# A minibinder against a PAS fold-3 domain, change by change

The starting design was a helical minibinder of 76 residues, modelled with its fourth helix lying against a PAS fold-3 domain-containing protein from Rhizobiaceae.

Target: MGRYRLPLWLEFTRGTKNRQNEAVGLSDAEVVELATAFRPFGFWRFDIDSGHLFGTEDISHIFGLDPHDGPMNLVAVGARIHPDDMPLLMETFERASAGRLTYHNIYRVRNNADGYKYVRTVGKYRERPGTAGEVVGITYEFFERRPGVSFFLDDAPMDD

Starting design: MTNKEELISAVRSLLENVKSGSSYKRPTSIIKIYVKLVTDDELQEVLEAAREIAKELGITRTSVEFTVAFLLQLKQ

In silico complex, binder last:
């Protein structure tokens, strides 16, 4: 069952997955390469028992925090999130953990003093025997590009 | 009730509703009012109470730390 709030979006699923990329000869590595292109794109893992969040460098960049080895400071991460979006993010973790679900949401992260940018997170529960498990996921900056423009390897937009 | 006690009560409601998936609109509105009315020392007591409430309710550590961040952000 999904829940909607503009610009915040939350949705849960138990849908059947398939590997459609193989049907057109696209490897998993190529999917990652293409999906992560042209935007800050981070990967993270959250250990439920310890409460530790481990993120790749782009997770820190997205939240405007310095990257470092070891677990992230969840209070510091939370301080970068628009406060109106926080309760829904809390609900997301409670429900995903308890229901062992895959989810996605879109929320606002501070763009320093210039306001907020939108990010999208897709997360899923993953079992780890002998523990409460973990939540793993991806987070990337989410914004619409101007229609009628193409971007190429050198990142220069084509004029309309 | 004191401003601190009102804030703690609203935080409890928020955490209950976050866990159950109920609307957190009303407790959030109450929190926004009372967080401005407490002193910095009182806010620290509220943060301690929030952690105790979260433990009582079985709230995830992510949501506990986010609750702390939420209250600190709103106080500013």
């Amino acid at each position: 069952m999904g829940r909607y709030r503009l610009p915040l979006w939350l949705e849960f699923t138990r849908g059947t997955k398939n590997r459609q990329n193989e049907a057109v000869g696209l490897s998993d590595a190529e999917v990652v390469e293409l999906a992560t292109a042209f935007r800050p794109f981070g990967f993270w893992r959250f250990d439920i028992d310890s409460g530790h969040l481990f993120g790749t460098e782009d997770i820190s960049h997205i939240f405007g925090l310095d990257p470092h080895d070891g677990p992230m400071n969840l209070v510091a991460v939370g301080a970068r999130i628009h406060p109106d979006d926080m309760p829904l993010l809390m609900e997301t973790f409670e429900r995903a953990s308890a229901g062992r679900l895959t989810y996605h949401n879109i929320y606002r992260v501070r763009n320093n003093a210039d306001g907020y940018k939108y990010v999208r997170t897709v997360g899923k529960y993953r079992e780890r025997p002998g523990t409460a498990g973990e939540v793993v996921g991806i987070t990337y900056e989410f914004f619409e590009r101007r229609p009628g423009v193409s971007f190429f390897l050198d990142d220069a937009p084509m004029d309309d | 009730m004191t401003n601190k006690e009102e804030l703690i009560s609203a935080v409890r409601s928020l955490l209950e509703n976050v866990k159950s998936g109920s609307s957190y609109k009303r407790p959030t509105s109450i929190i926004k009012i009372y967080v401005k009315l407490v002193t910095d020392d009182e806010l620290q007591e509220v943060l301690e109470a929030a952690r105790e409430i979260a433990k009582e309710l079985g709230i995830t550590r992510t949501s506990v730390e986010f609750t702390v961040a939420f209250l600190l952000q709103l106080k500013q």

From helix 4, binder F66 and F70 reached a largely nonpolar target surface including I81, P83, M86 and M90. Binder T60 and S63 hydrogen-bonded to target E94, helix 1 rested against target P87, and binder K32 formed a salt bridge with target D84.

All structures, and all verdicts on whether binding rose, fell or held, were computed rather than measured. Each design was made from, and compared with, the best one so far, called the parent. Changes always refer to binder residues.

## Helix 1, the loops and their neighbours

The first design combined V18K and Y24D, and its predicted affinity was far lower. In the parent, binder V18 had touched target P87, M90 and E91, while binder Y24 lay against target P87 and L88. The variant could not be placed reliably. Putting charges on these mostly nonpolar contacts was a plausible cause, though the two effects could not be separated.

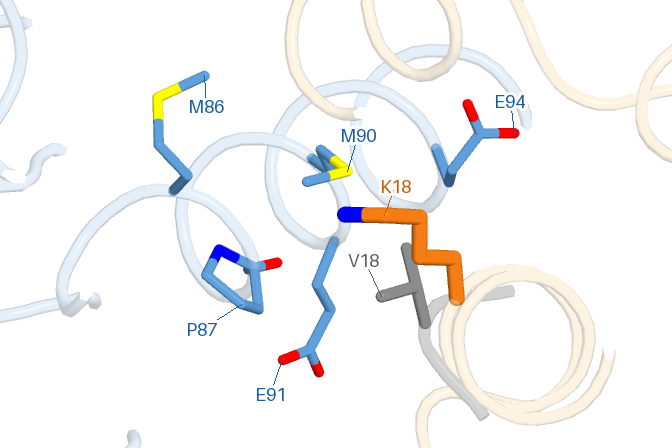
V18K laid onto the parent's pose, with the old side chain gray, the new one orange and target M86, P87, M90, E91 and E94 blue. Each close-up shows one of several predicted models, with close polar atoms joined by dashes; some don't hold up in repeat predictions, and the text doesn't count them.

Y24R with F66Y underperformed in silico. The arginine made no lasting contact with the target, giving up P87 and L88. Binder Y66 kept most of the phenylalanine's neighbours but lost target L89, and binder S63 lost its hydrogen bond to the backbone of target M90. A hydroxyl may have been unwelcome in that nonpolar pocket, but either change could have been responsible.

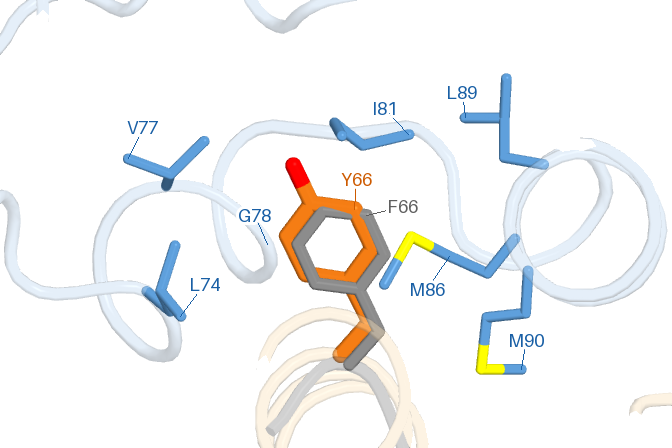
F66Y among target L74, V77, G78, I81, M86, L89 and M90.

With G21W and T60Y, the modelled interface deteriorated. The tryptophan reached target R95, and the tyrosine spread across target I48, F93, E94 and S97. Binder position 60 kept its backbone hydrogen bond to target E94 but lost the side-chain one, while binder Y24 and I59 lost their packing. The larger rings seemed to gain surface at the expense of existing interactions.

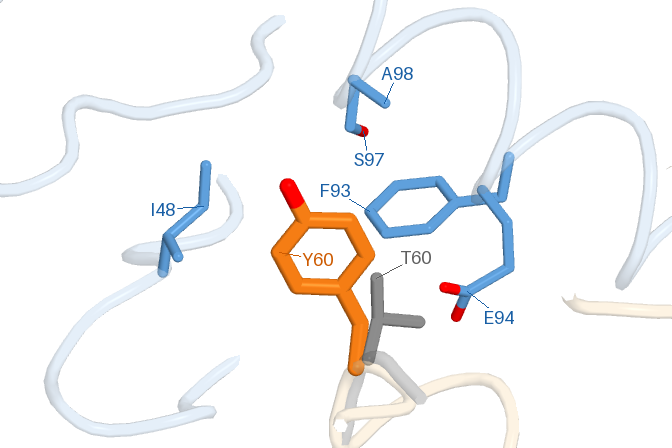
T60Y beside target I48, F93, E94, S97 and A98.

K32H, made alone, lowered predicted affinity. The lysine had formed a salt bridge with target D84, which the histidine only grazed. Histidine is shorter and mostly uncharged at neutral pH, so loss of the ion pair was the likely cost. A new hydrogen bond from binder Y24 to target E91 did not compensate.

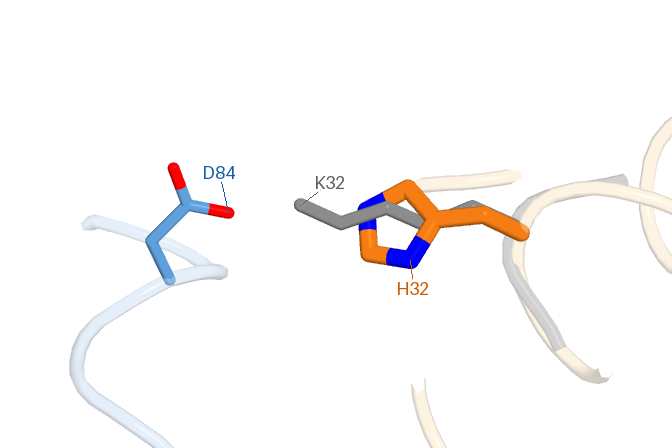
K32H next to target D84.

G21D underperformed by a wide margin in silico. Where glycine had scarcely met target E91, aspartate placed a negative charge close to it, while also forming a salt bridge with target R95. Repulsion may have outweighed that attraction. Since the design containing G21W had also fallen behind, the loop may additionally have depended on glycine's small size or backbone freedom.

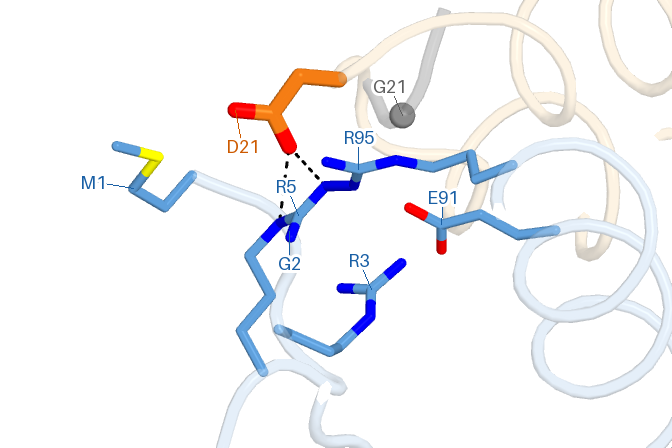
G21D with target E91, R95 and the N-terminal residues M1, G2, R3 and R5.

V18I left predicted affinity about the same and was not carried forward. Isoleucine retained target M90 and E91 and exchanged P87 for E94. The site apparently had room for a slightly larger branched, nonpolar side chain, without rewarding the extra carbon.

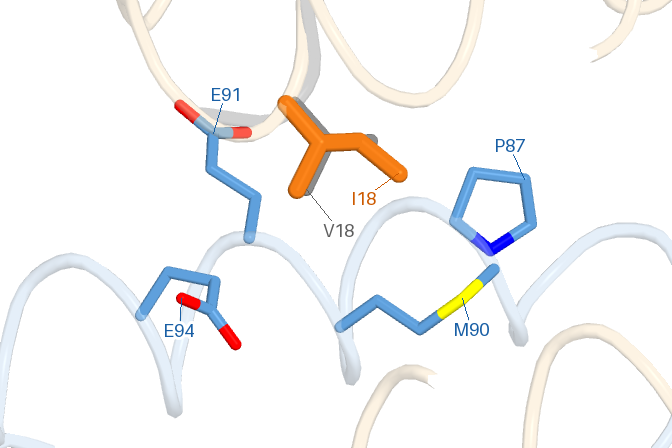
V18I against target P87, M90, E91 and E94.

## Helix 4 and the residues flanking it

When A69F and F70W were combined, the modelled interface deteriorated sharply. The phenylalanine added target A79 to its neighbours, and the tryptophan added target M90 and a hydrogen bond to the backbone of P83. Further along the helix, however, binder R61, S63 and E65 lost packing against target G51, M90 and L74, respectively. Extra bulk at one end may have kept the rest from seating.

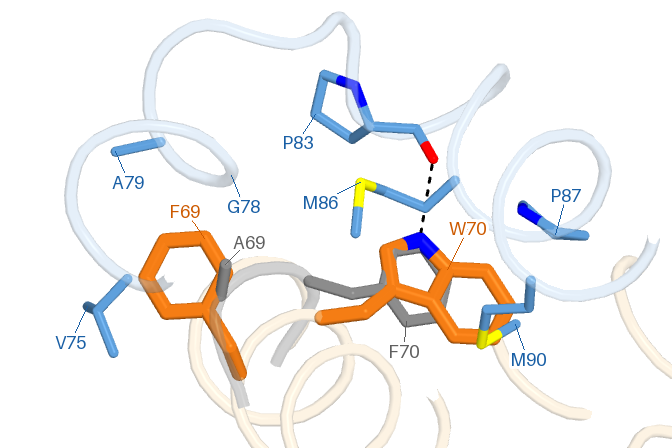
F70W and A69F with target V75, G78, A79, P83, M86, P87 and M90.

Predicted affinity was much lower for L14I with F66I. Binder L14 had rested on target P87, and binder F66 had filled the space among target V77, G78, I81, M86, L89 and M90. No dependable bound arrangement emerged for the variant. Isoleucine probably could not fill the ring's space, and its branching near the backbone suits helices less well, but neither change was tested alone.

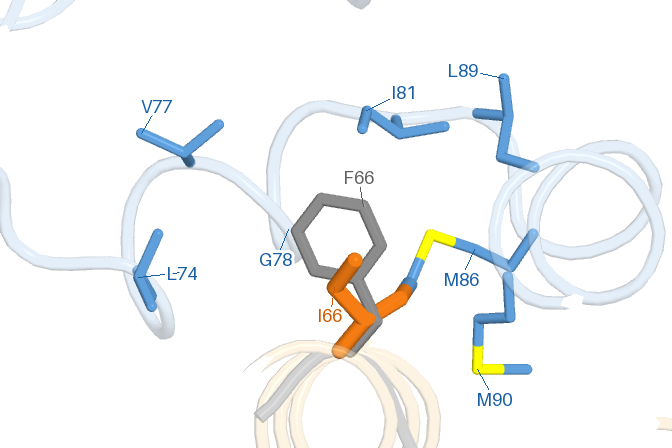
F66I with target L74, V77, G78, I81, M86, L89 and M90.

The design carrying Y24R and Q73E underperformed badly in silico. The binder shifted on the target, and its R24 again found no stable partner. Glutamate gained a salt bridge with target R110 but lost the glutamine's hydrogen bonds to the backbone of target G78 and I81. An amide can donate hydrogen bonds to backbone carbonyls and a carboxylate cannot, which may have explained part of the decline.

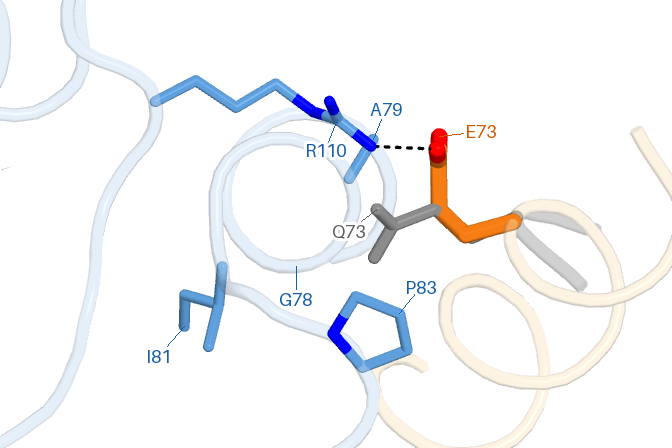
Q73E near target G78, A79, I81, P83 and R110.

S63F by itself gave far lower predicted affinity. Serine had hydrogen-bonded to target E94 and the backbone of M90, whereas phenylalanine could only lean against them. The disruption spread to binder T60, which lost its hydrogen bonds to target E94, and to binder I59, which lost its packing there. The ring appeared to crowd a polar network built around a small residue.

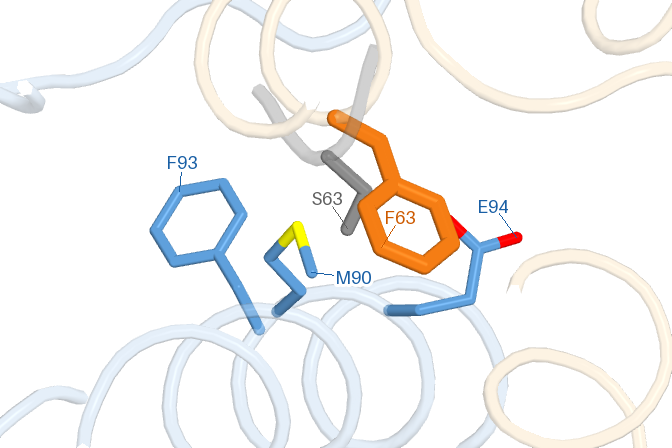
S63F beside target M90, F93 and E94.

Y24T together with I59L outperformed the parent in silico. Threonine kept contact with target P87 while releasing L88, and leucine lay against target E94 as isoleucine had. Binder S63 lost its hydrogen bond to the backbone of target M90. These contacts did not explain the gain, and neither change could be credited alone. This design became the parent.

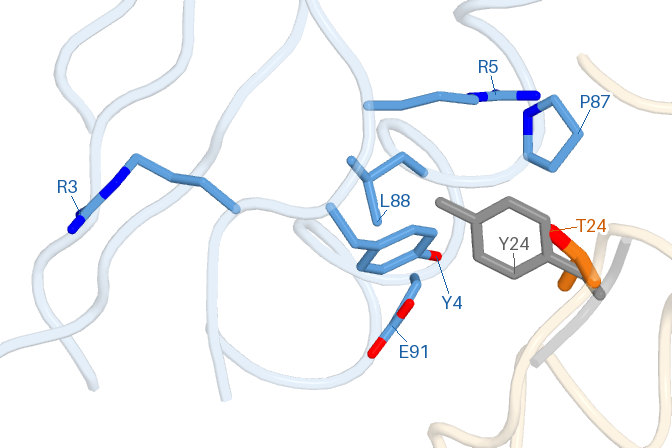
Y24T with target R3, Y4, R5, P87, L88 and E91.

On that background, I8V with T62L made the modelled interface deteriorate severely. Binder I8 had no regular target partner, binder T62 had sat against target F93, and the variant's placement was too uncertain to interpret. Leucine may have been too large at the interface, or valine may have loosened the binder's own fold.

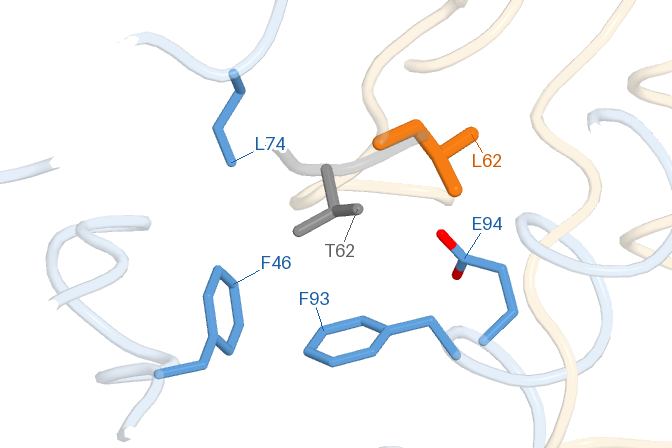
T62L laid onto the parent's pose, near target F46, L74, F93 and E94.

L37K with Q73N performed on a par with the parent in silico. Binder position 37 made no sustained target contact in either form. In this parent, the glutamine hydrogen-bonded to target R110 and the backbone of G78 and I81. Asparagine kept the bond to target R110 and used the backbone of A79 instead, suggesting that either neutral amide could serve. The changes were not retained.

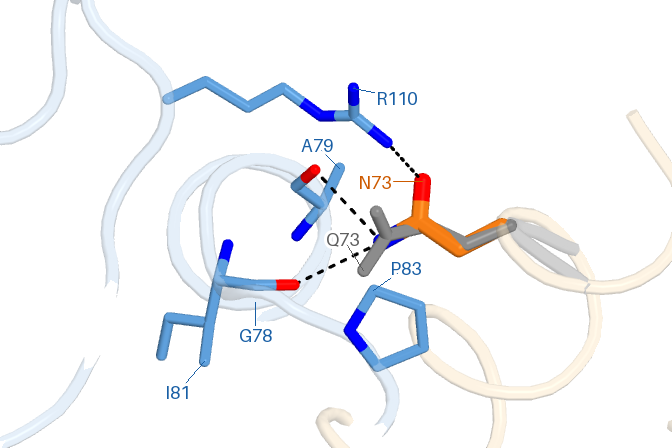
Q73N near target G78, A79, I81, P83 and R110.

## The loop into helix 4 and the ends of that helix

After L59F, predicted affinity was essentially unchanged. Phenylalanine met target E94 just as leucine had. New contacts appeared elsewhere, including a salt bridge from binder K19 to target E94 and packing of binder V18 against target P87, but brought no net benefit. The position seemed to tolerate a larger hydrophobic group, and the parent kept its leucine.

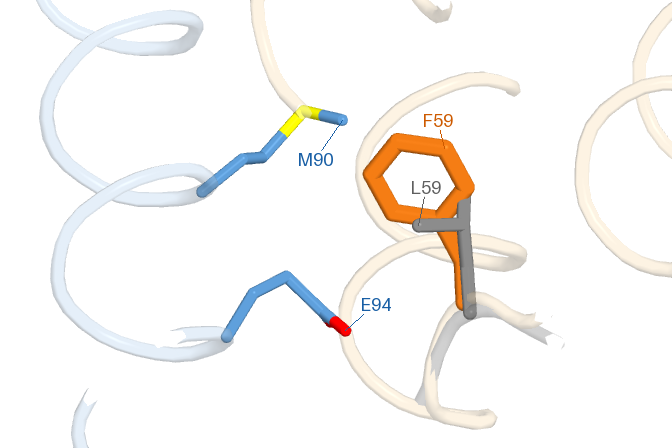
L59F beside target M90 and E94.

With V64A, the modelled interface improved. Neither valine nor alanine engaged the target steadily, so the effect was presumably indirect. Binder T60 now reached target F46, and binder R61 gained contact with target L74 and a hydrogen bond to the backbone of G51, although binder S63 no longer touched target M90. Alanine is smaller and favours helices more than valine, and may have let the start of helix 4 settle better. V64A joined Y24T and I59L in the parent.

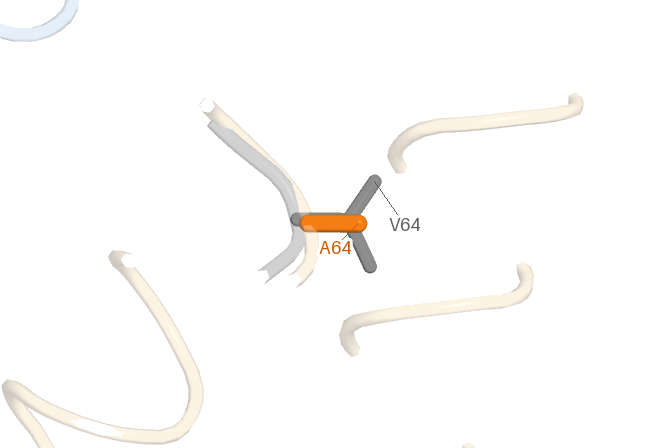
V64A, with no target residue near enough to be drawn.

L59R lowered predicted affinity steeply. Arginine still lay against target E94 but formed no salt bridge, despite their opposite charges. Meanwhile, binder T60 lost target F93, and binder R61 lost its bond to the backbone of target G51. As isoleucine, leucine and phenylalanine had all been accommodated, a hydrophobic residue here probably helped to position the loop.

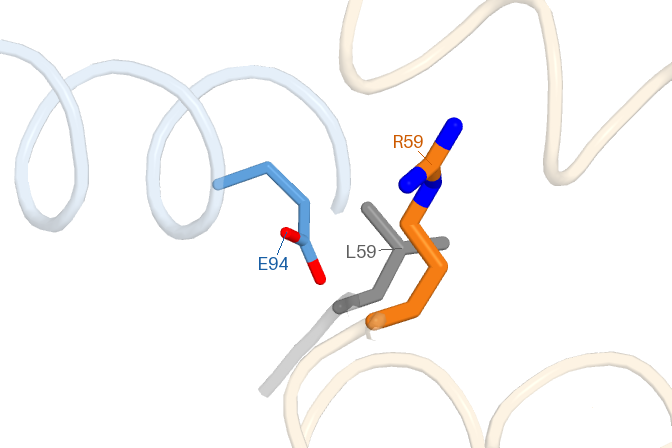
L59R next to target E94.

The pairing of R51V and L74M greatly underperformed in silico. Valine gave up the arginine's marginal contact with target V75, while methionine settled against target P83, which binder L74 had only brushed in this parent. The contacts that binder T60 and R61 had gained with V64A disappeared. That suggested a disturbance transmitted across the binder, though its source remained unresolved.

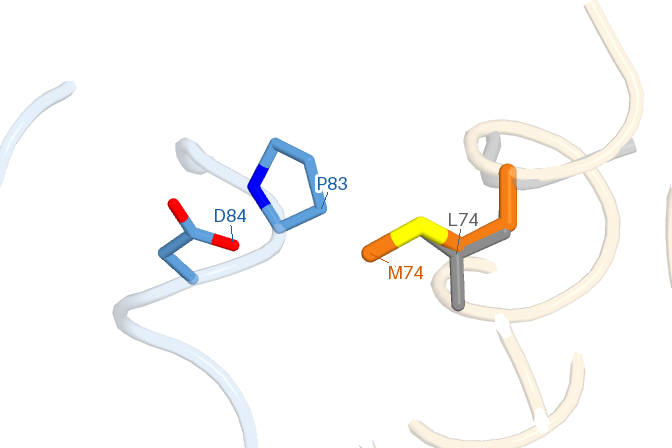
Binder L74M beside target P83 and D84.

With I33K and R61K, predicted affinity held steady, and the parent was kept. Binder position 33 had no persistent target contact before or after. Binder K61 preserved packing against target G51 and L74 but lacked the hydrogen bond to the G51 backbone. That bond therefore looked dispensable, and its loss alone was unlikely to explain the previous two outcomes.

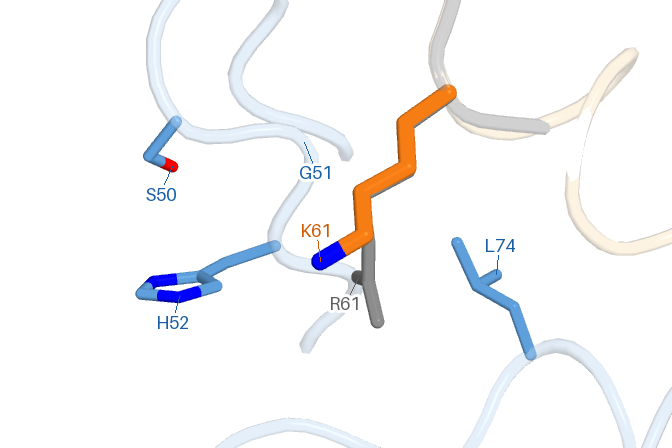
R61K with target S50, G51, H52 and L74.

## The interface as a whole

The best design of the series carried Y24T, I59L and V64A. Its predicted affinity was far higher than that of the starting design, and its interface was modelled with confidence.

Final design: MTNKEELISAVRSLLENVKSGSSTKRPTSIIKIYVKLVTDDELQEVLEAAREIAKELGLTRTSAEFTVAFLLQLKQ

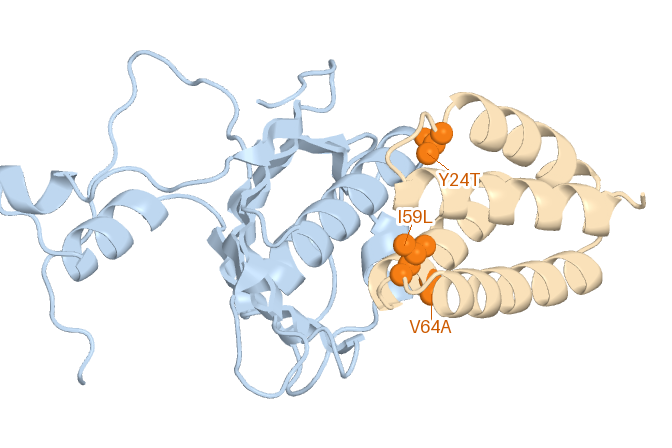
The final complex, with the target pale blue, the binder pale orange and the side chains changed by Y24T, I59L and V64A as orange spheres.

The predictions favoured a nonpolar centre on helix 4, with binder F66 and F70 covering the target surface around M86 and a small A69 facing target V75 and G78. Beside it, binder L14 met target P87, and valine or isoleucine at binder position 18 covered target M90.

Around that centre, they favoured specific polar partners: the small hydroxyl-bearing T60 and S63 for target E94, lysine at binder position 32 for target D84, and a neutral amide at 73 for the target's backbone and R110. Binder position 59 suited a hydrophobic residue, 61 accepted arginine or lysine, and 64 did better with alanine than valine. Threonine at 24 was favoured together with leucine at 59.

The predictions argued against replacing binder G21, especially with an acid near target E91, and against arginine at binder position 59 or a ring at 63. Paired changes, which gave less direct evidence, also warned against charges at binder positions 18, 24 and 73, replacement of F66, and added bulk at 60, 62, 69 and 70. Larger side chains often touched more of the target, but the computed ranking tended to prefer those that left their neighbours' interactions intact.